Edits to a minibinder against a DUF3515 domain-containing protein

The binder covered a patch of a DUF3515 domain-containing protein from Promicromonosporaceae, formed by a largely nonpolar helical stretch and the loops beside it. The starting design was a helical minibinder of 64 residues. All structures and outcomes reported here were computed, and they remain plausible predictions that no experiment has checked.

Target sequence: MALGCLVLLSACTPMIGVEAAPGAADPDCAPVMLALPDVVAGDLEKVDTNAQATAAWGVSGAAVTFRCGVDQPPPSPDCQRVESGQGSVDWVTVTGEDGTWRFTTYGREPAMEVTIPPTVLTDHSSSFVGDLTSAVELVPATKECT

Starting binder sequence: QFSEEDARKFIKKFYRRYKEKNGSESSEEEVKKVFSAVKAVYPGLTKAELEETYKLVKEVIKEQ

The two are predicted to dock like this:
């Protein structure tokens, strides 16, 4: 039916909406953004976002998001070192009421946030946050989890 | 969303850091480096926004 072809023309916005962090203008965010992987968790592909120093992987409603320049997390018993073949990063993990997991780097300025919605967690372990290690490490740590 | 105000803040901070690390270089080299950094931080810019950004980089560097 000719109407189906017209529907295809209307699907032109591949961007994911992400809100820029308060410190998104930090110049140390540039090398991090350049080093972010094209794929995380084995199959979530990077897609364009609409805000400064942000990135996303996946699709609308099921996207991992990244923000550079978030507020420093306070010391927390939920601070954990995540090791990968590329190095290690200390993350503070918070679970929201909606089932969203948020990982915020500890001891790095600017701090960086990864948000994983429950729709992604259905099929993926949150351990893939380690895929971001080589990018995040470009901002050196000055504190460690205790 | 692309914001000229946010882009100006980034350009100023990045350029100051760049100058501290690398000293003075030709205007062309400085513009190239700063523009590359803006592109890394603002994914998904249209062709028009890229042109606007390039002009903004030159403008901000000249003001510094």
């Amino acid at each position: 039916m000719a109407l189906g072809c017209l529907v295809l023309l209307s699907a032109c916005t591949p961007m994911i909406g992400v809100e820029a962090a308060p410190g998104a203008a930090d110049p140390d965010c540039a090398p991090v953004m350049l080093a972010l992987p094209d794929v995380v968790a084995g199959d979530l592909e990077k897609v364009d976002t609409n805000a400064q120093a942000t990135a996303a992987w996946g699709v609308s409603g099921a996207a991992v998001t990244f923000r550079c320049g978030v507020d420093q997390p306070p010391p927390s018993p939920d601070c954990q070192r995540v090791e990968s073949g590329q190095g290690s990063v200390d993350w503070v993990t918070v679970t929201g009421e909606d089932g969203t997991w948020r990982f915020t780097t500890y001891g790095r300025e600017p701090a960086m946030e990864v948000t994983i919605p429950p729709t992604v967690l259905t099929d993926h372990s949150s351990s893939f946050v380690g895929d971001l290690t080589s990018a995040v490490e470009l901002v050196p740590a000055t504190k460690e989890c205790t | 969303q692309f914001s000229e105000e946010d882009a100006r803040k980034f350009i100023k901070k990045f350029y100051r850091r760049y100058k501290e690390k690398n000293g003075s270089e030709s205007s062309e080299e400085e513009v190239k480096k700063v523009f590359s950094a803006v592109k890394a931080v603002y994914p998904g810019l249209t062709k028009a926004e890229l042109e606007e950004t390039y002009k903004l980089v030159k403008e901000v560097i000249k003001e510094q």

In the starting model, the binder's first helix laid Phe10, Lys13, Phe14 and Arg17 against the target surface formed by Ala25, Pro27, Asp28 and Ala30. Binder Ala40 and Val41, ending the second helix, and Tyr42 and Pro43, in the next loop, spanned target Ala30, Leu34 and the loop from Thr49 to Ala53. Each variant was made from the running best, initially this design, and compared with it. All edits were to the binder.

1. Val41→Ile with Pro43→Glu gave a predicted loss. Binder Val41 had packed against target Ala30, Gln52 and Ala53 and shared a backbone hydrogen bond with Ala53, while binder Pro43 had rested on target Thr49. The variant could not be placed reliably on the target. Isoleucine may have crowded a close fit, or the loop may have missed the rigidity of proline.

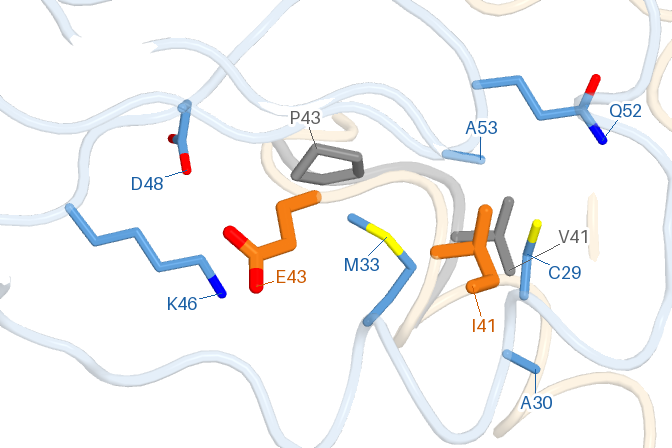
Val41→Ile and Pro43→Glu overlaid on the earlier pose near target Ala30, Asp48, Gln52 and Ala53, with old side chains gray, new ones orange and target residues blue. Each close-up shows one of several predicted models, with close polar atoms joined by dashes; the text goes by what most predictions agree on, which may be fewer bonds.

2. A predicted loss followed Arg17→Tyr and Ala37→Glu. Binder Arg17 had lain against target Pro27 and formed a salt bridge with target Asp28, which neutral tyrosine could not reproduce. Binder Ala37 had only grazed target Ala30, so glutamate would have brought charge toward a nonpolar surface. Either edit could explain why no dependable pose emerged.

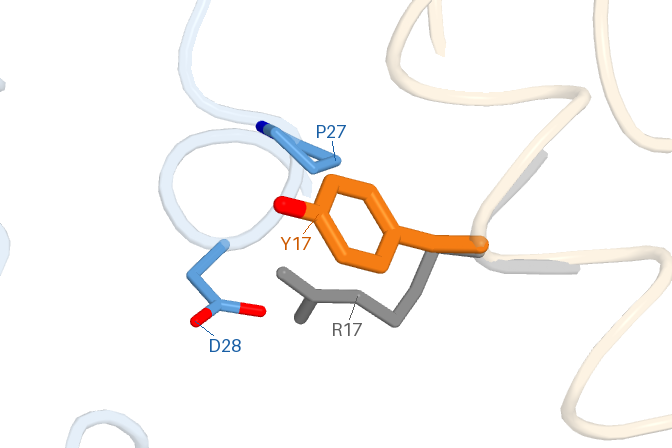
Arg17→Tyr overlaid on the earlier pose, with target Pro27 and Asp28.

3. Gln1→Leu and Tyr42→Leu together produced a predicted loss. Binder Gln1 had hydrogen-bonded to target Asn50 through the backbone, which leucine could in principle also do. Binder Tyr42 had both packed against and hydrogen-bonded to target Gln52, and leucine offered neither a ring nor a hydroxyl. That made position 42 the likelier cause, although the variant's placement was too uncertain to show it.

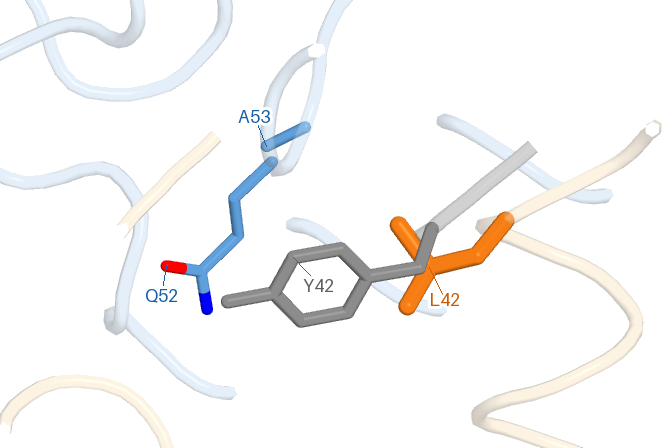
Tyr42→Leu on the earlier pose, beside target Gln52 and Ala53.

4. For Phe10→Thr with Pro43→Asp, the result was a predicted loss. The ring of binder Phe10 had covered target Ala25 and Ala30, and binder Pro43 had met target Thr49. Short polar side chains probably covered these surfaces less well, and the model found no convincing arrangement of the complex.

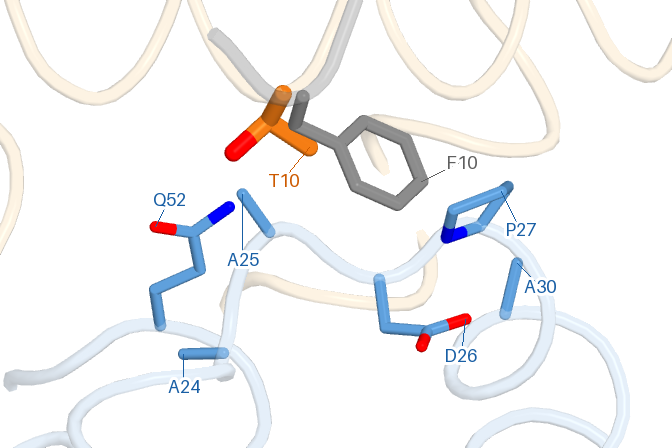
Phe10→Thr overlaid on the earlier pose, facing target Ala25, Pro27 and Ala30.

5. Phe10→Ile combined with Ala37→Ile led to a predicted loss. Both positions stayed nonpolar, yet the binder had no well-defined position on the target. Branched isoleucine may have been a poor substitute for a flat ring over target Ala25 and Ala30, or too bulky where binder Ala37 had brushed target Ala30.

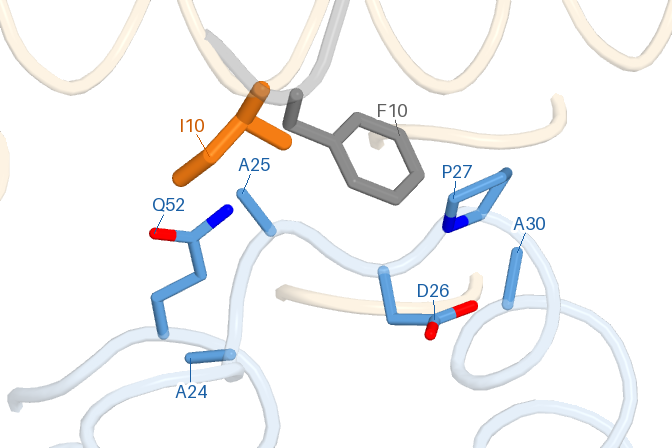
Phe10→Ile on the earlier pose, with target Ala25, Pro27 and Ala30.

6. Lys9→Arg and Phe10→Trp brought a large predicted gain, and the variant became the running best. Binder Trp10 kept the packing on target Ala25 and Ala30, extended it to Pro27 and hydrogen-bonded to the Ala25 backbone. Binder Arg9 made no consistent contact, where lysine had skimmed target Ala25. Elsewhere, binder Ala40 and Val41 reached target Met33 and binder Pro43 reached target Ala51, while Val41 stopped packing on target Gln52 and Ala53 but kept its backbone bond. Tryptophan's broader ring and NH donor offered the likeliest explanation, though the edits were not tested apart.

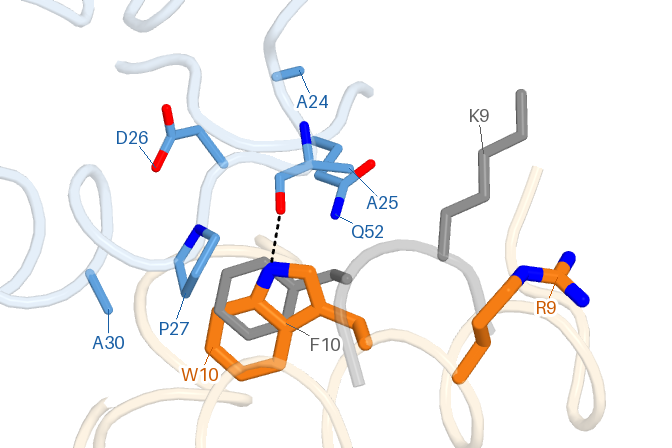
Phe10→Trp and Lys9→Arg, with target Ala25, Pro27, Ala30 and Gln52.

7. Trp10→Thr with Val41→Phe caused a large predicted loss. Threonine was too small to match the reach of binder Trp10 across target Ala25, Pro27 and Ala30. Phenylalanine added a ring where binder Val41 had fitted against target Ala30 and Met33, possibly straining the backbone bond to target Ala53. No trustworthy pose remained to distinguish these effects.

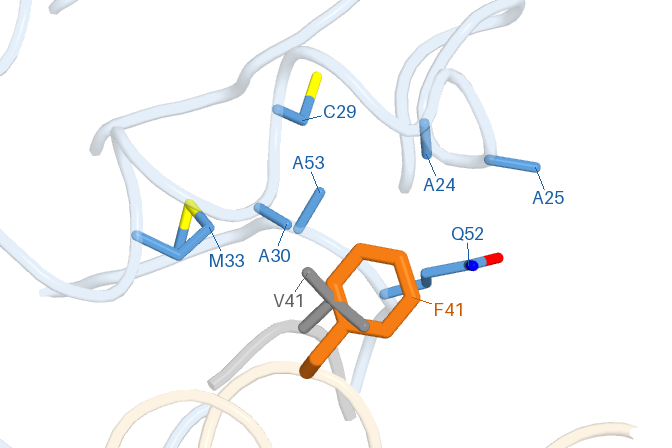
Val41→Phe among target Cys29, Ala30, Met33 and Ala53.

8. A large predicted loss came from Val41→His and Gly44→Arg, and the binder's placement became unreliable. Histidine was larger and more polar than the valine that had suited target Ala30 and Met33. Binder Gly44 had only skirted target Met15, Asp48 and Thr49, but glycine allows backbone angles that arginine disfavors, so the loop's shape may also have suffered.

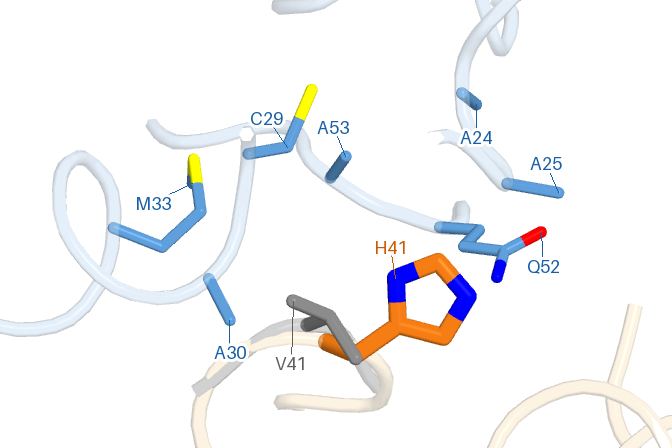
Val41→His overlaid on the earlier pose, near target Ala30, Met33 and Ala53.

9. Trp10→Asp and Gly44→Pro registered a predicted loss. Binder Asp10 made only glancing contact with target Ala25 and Gln52, giving up tryptophan's packing and hydrogen bond. Binder Pro44 settled against target Met15 and Asp48, binder Pro43 added target Asn50 and Gln52, and binder Val41 added target Cys29. However, binder Ala40 and Val41 left target Met33, and binder Tyr42 lost its hydrogen bond to target Gln52. The new packing apparently did not compensate.

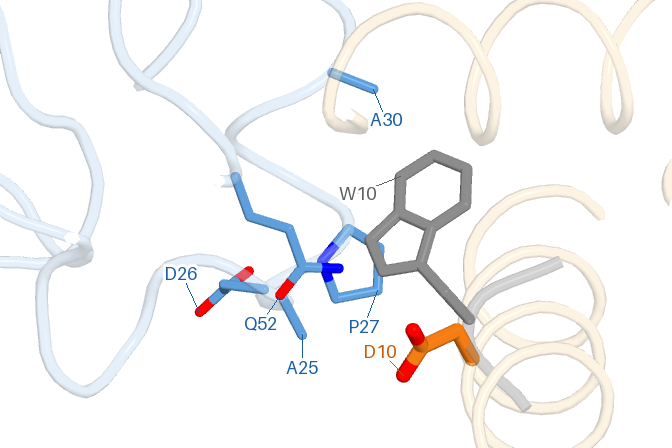
Trp10→Asp opposite target Ala25, Pro27, Ala30 and Gln52.

10. With Arg17→Gln and Ala40→Glu, the model gave a large predicted loss. Glutamine lacked the charge that had paired binder Arg17 with target Asp28. Glutamate placed a carboxylate where binder Ala40 had nestled against target Met33 and Leu34, whose nonpolar side chains could do little to stabilize it. Either change could have left the pose as uncertain as it proved.

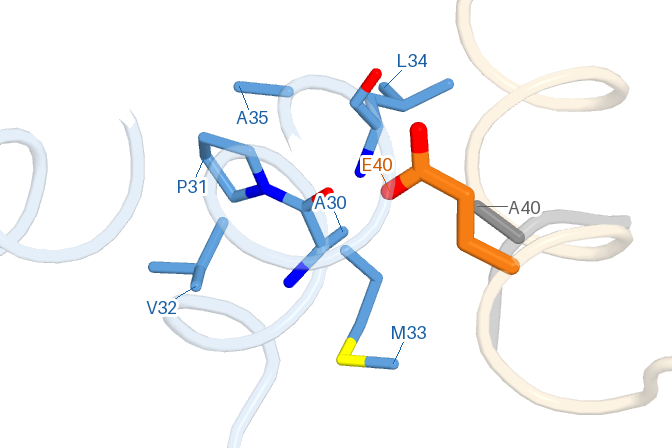
Ala40→Glu on the earlier pose, beside target Met33 and Leu34.

11. Lys13→Arg and Glu25→Lys left the prediction essentially unchanged, and neither was kept. Binder Arg13 packed on target Pro27 as lysine had and added a hydrogen bond to the backbone of target Ala25. Meanwhile, the hydrogen bond from binder Tyr42 to target Gln52 disappeared, perhaps offsetting it. Binder position 25 had no lasting target contact with either charge.

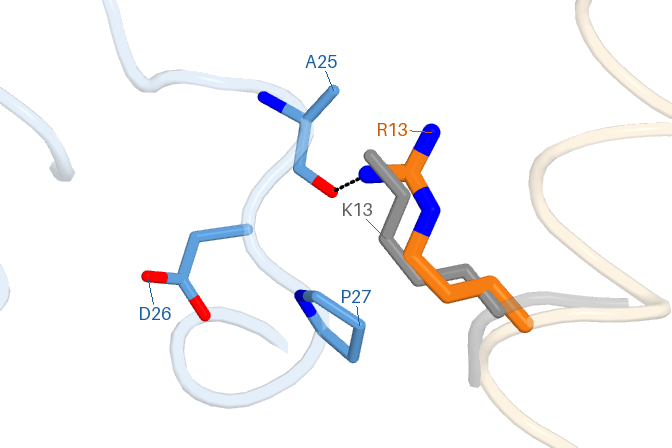
Lys13→Arg with target Ala25, Asp26 and Pro27.

12. Ala40→His paired with Gly44→Gln resulted in a large predicted loss, with no credible pose. A polar ring may not have fitted where the methyl group of binder Ala40 had met target Met33 and Leu34. Glutamine also added a side chain at a loop position close to target Met15, Asp48 and Thr49, where glycine had none.

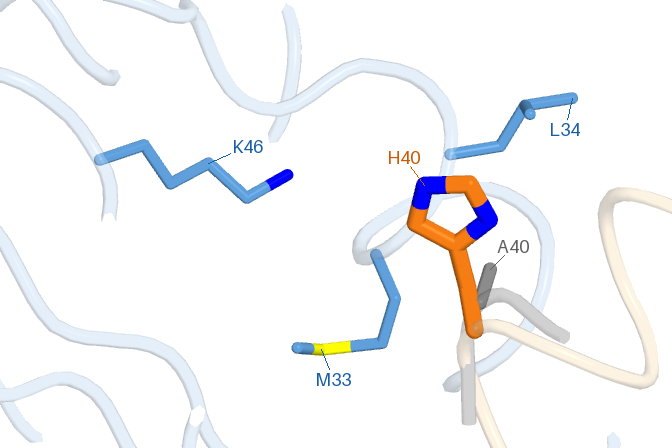
Ala40→His near target Met33, Leu34 and Lys46.

13. The outcome of Trp10→Leu with Lys13→Leu was a large predicted loss. Leucine could not supply the side-chain hydrogen bond of binder Trp10 to target Ala25, and it offered less surface to target Pro27 and Ala30. The other leucine replaced a lysine that had leaned on target Pro27. The model no longer docked the binder with confidence, suggesting that nonpolar character alone was insufficient here.

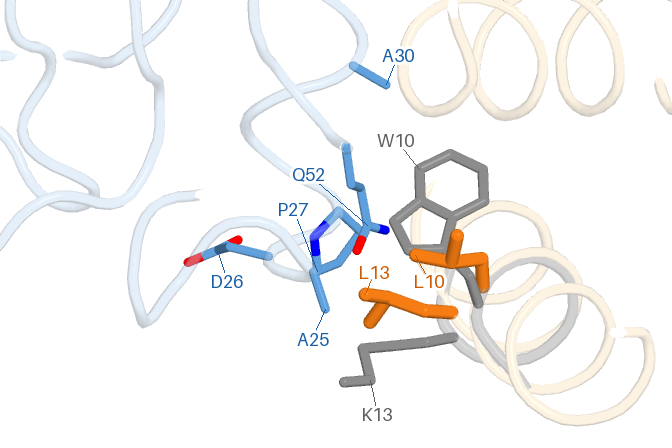
Trp10→Leu and Lys13→Leu overlaid on the earlier pose, with target Ala25, Pro27 and Ala30.

14. Phe2→Tyr and Glu4→Met yielded a predicted gain and were carried into the running best. Binder position 2 lay in the N-terminal loop and position 4 in the first helix, and neither touched the target consistently before or after. The contacts did not explain the result; an effect on the binder's own fold was one possibility.

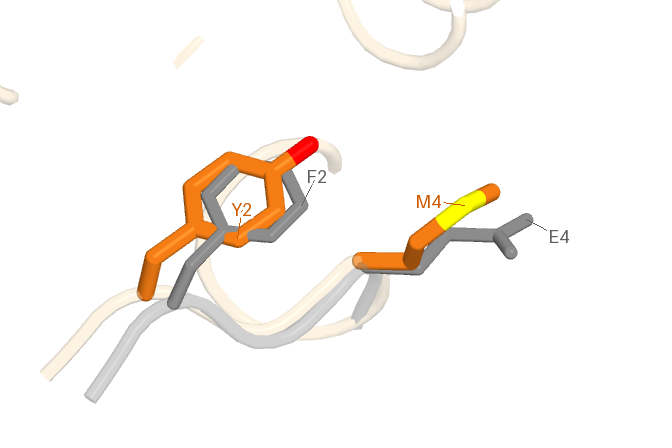
Phe2→Tyr and Glu4→Met, with no target residue near enough to be drawn.

15. Glu28→Ala with Lys47→Glu incurred a large predicted loss. Binder Glu28, in the second helix, and binder Lys47, in the third, had made no stable target contact, yet the variant lacked a reliable pose. The contacts offered no explanation, although altered charges might have disturbed interactions within the binder.

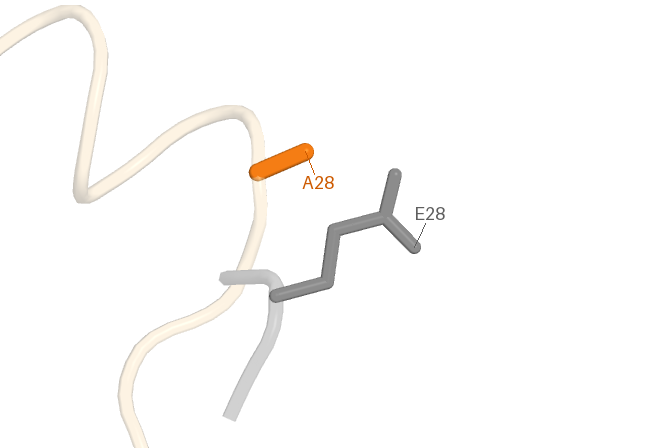
Glu28→Ala on the earlier pose, with no target residue close enough to show.

16. No appreciable predicted change followed Phe14→Tyr and Lys19→Arg, so the running best stood. Binder Tyr14 packed on target Pro27 and Ala30 just as phenylalanine had, suggesting that the ring did the work and the hydroxyl was tolerated. Binder position 19 stayed out of regular contact, and binder Arg17 picked up packing on target Pro27.

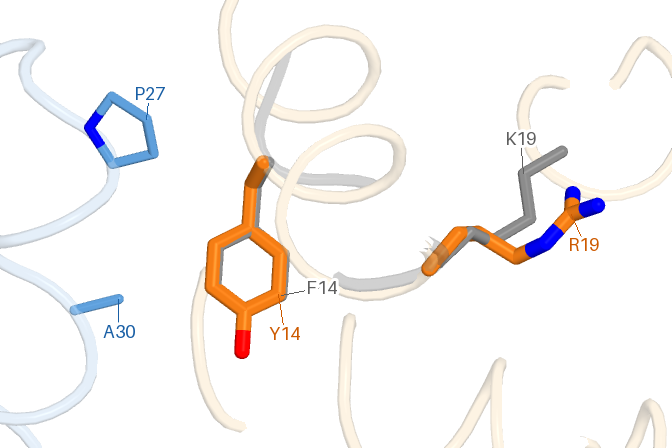
Phe14→Tyr and Lys19→Arg, with target Pro27 and Ala30.

17. Lys13→Ala and Ser36→Glu made little predicted difference and were not retained. Binder Ala13 only brushed target Pro27, where lysine had packed against it, so that packing appeared dispensable. Binder position 36 stayed at the fringe of target Leu34, where glutamate could presumably remain exposed to water.

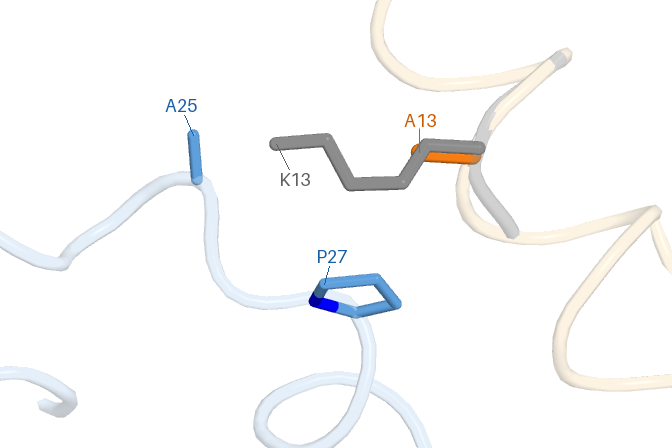
Lys13→Ala beside target Ala25 and Pro27.

18. Ala40→Arg with Tyr42→Gln gave a large predicted loss. Arginine put a long, charged side chain in place of an alanine that had fitted against target Met33 and Leu34. Glutamine could still form hydrogen bonds, but lacked the ring that binder Tyr42 had laid on target Gln52. With the pose unresolved, either edit or both could have been responsible.

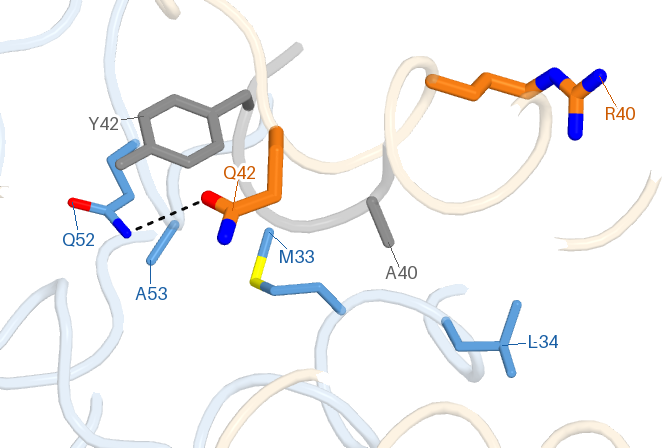
Tyr42→Gln and Ala40→Arg, with target Met33, Leu34, Gln52 and Ala53.

The best design overall was variant 14, which carried Phe2→Tyr, Glu4→Met, Lys9→Arg and Phe10→Trp. It represented a large predicted gain over the start, and its interface was modelled with confidence.

Final binder sequence: QYSMEDARRWIKKFYRRYKEKNGSESSEEEVKKVFSAVKAVYPGLTKAELEETYKLVKEVIKEQ

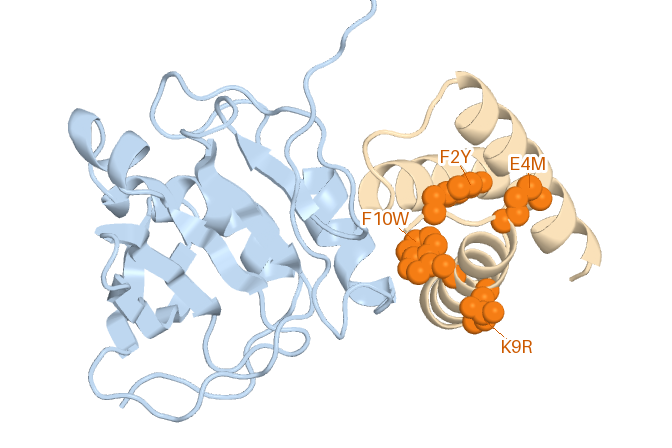
The whole final complex, with the target pale blue, the binder pale orange and side chains that differ from the start as orange spheres.

Because every variant carried a pair of edits, preferences at single positions remained inferences. On the binder's first helix, the predictions favored tryptophan at position 10, covering target Ala25, Pro27 and Ala30 and hydrogen-bonding to the Ala25 backbone. They also supported phenylalanine or tyrosine at position 14, over target Pro27 and Ala30, and arginine at position 17, opposite target Asp28. Binder position 13 was more permissive, accepting lysine, arginine or alanine.

Across the rest of the interface, the predictions favored compact nonpolar side chains: binder Ala40 against target Met33 and Leu34, and binder Val41 against target Ala30 and Met33, with its backbone bonded to target Ala53. The following loop did best with binder Tyr42 on target Gln52, binder Pro43 on target Thr49 and Ala51, and glycine at binder position 44.

Predicted losses accompanied smaller, nonaromatic residues at binder positions 10 and 42, neutral replacements for Arg17, larger residues at 37, 40, 41 and 44, and acidic residues at 43. The predictions also argued against changing binder Glu28 and Lys47 together, despite their lack of steady contact with the target.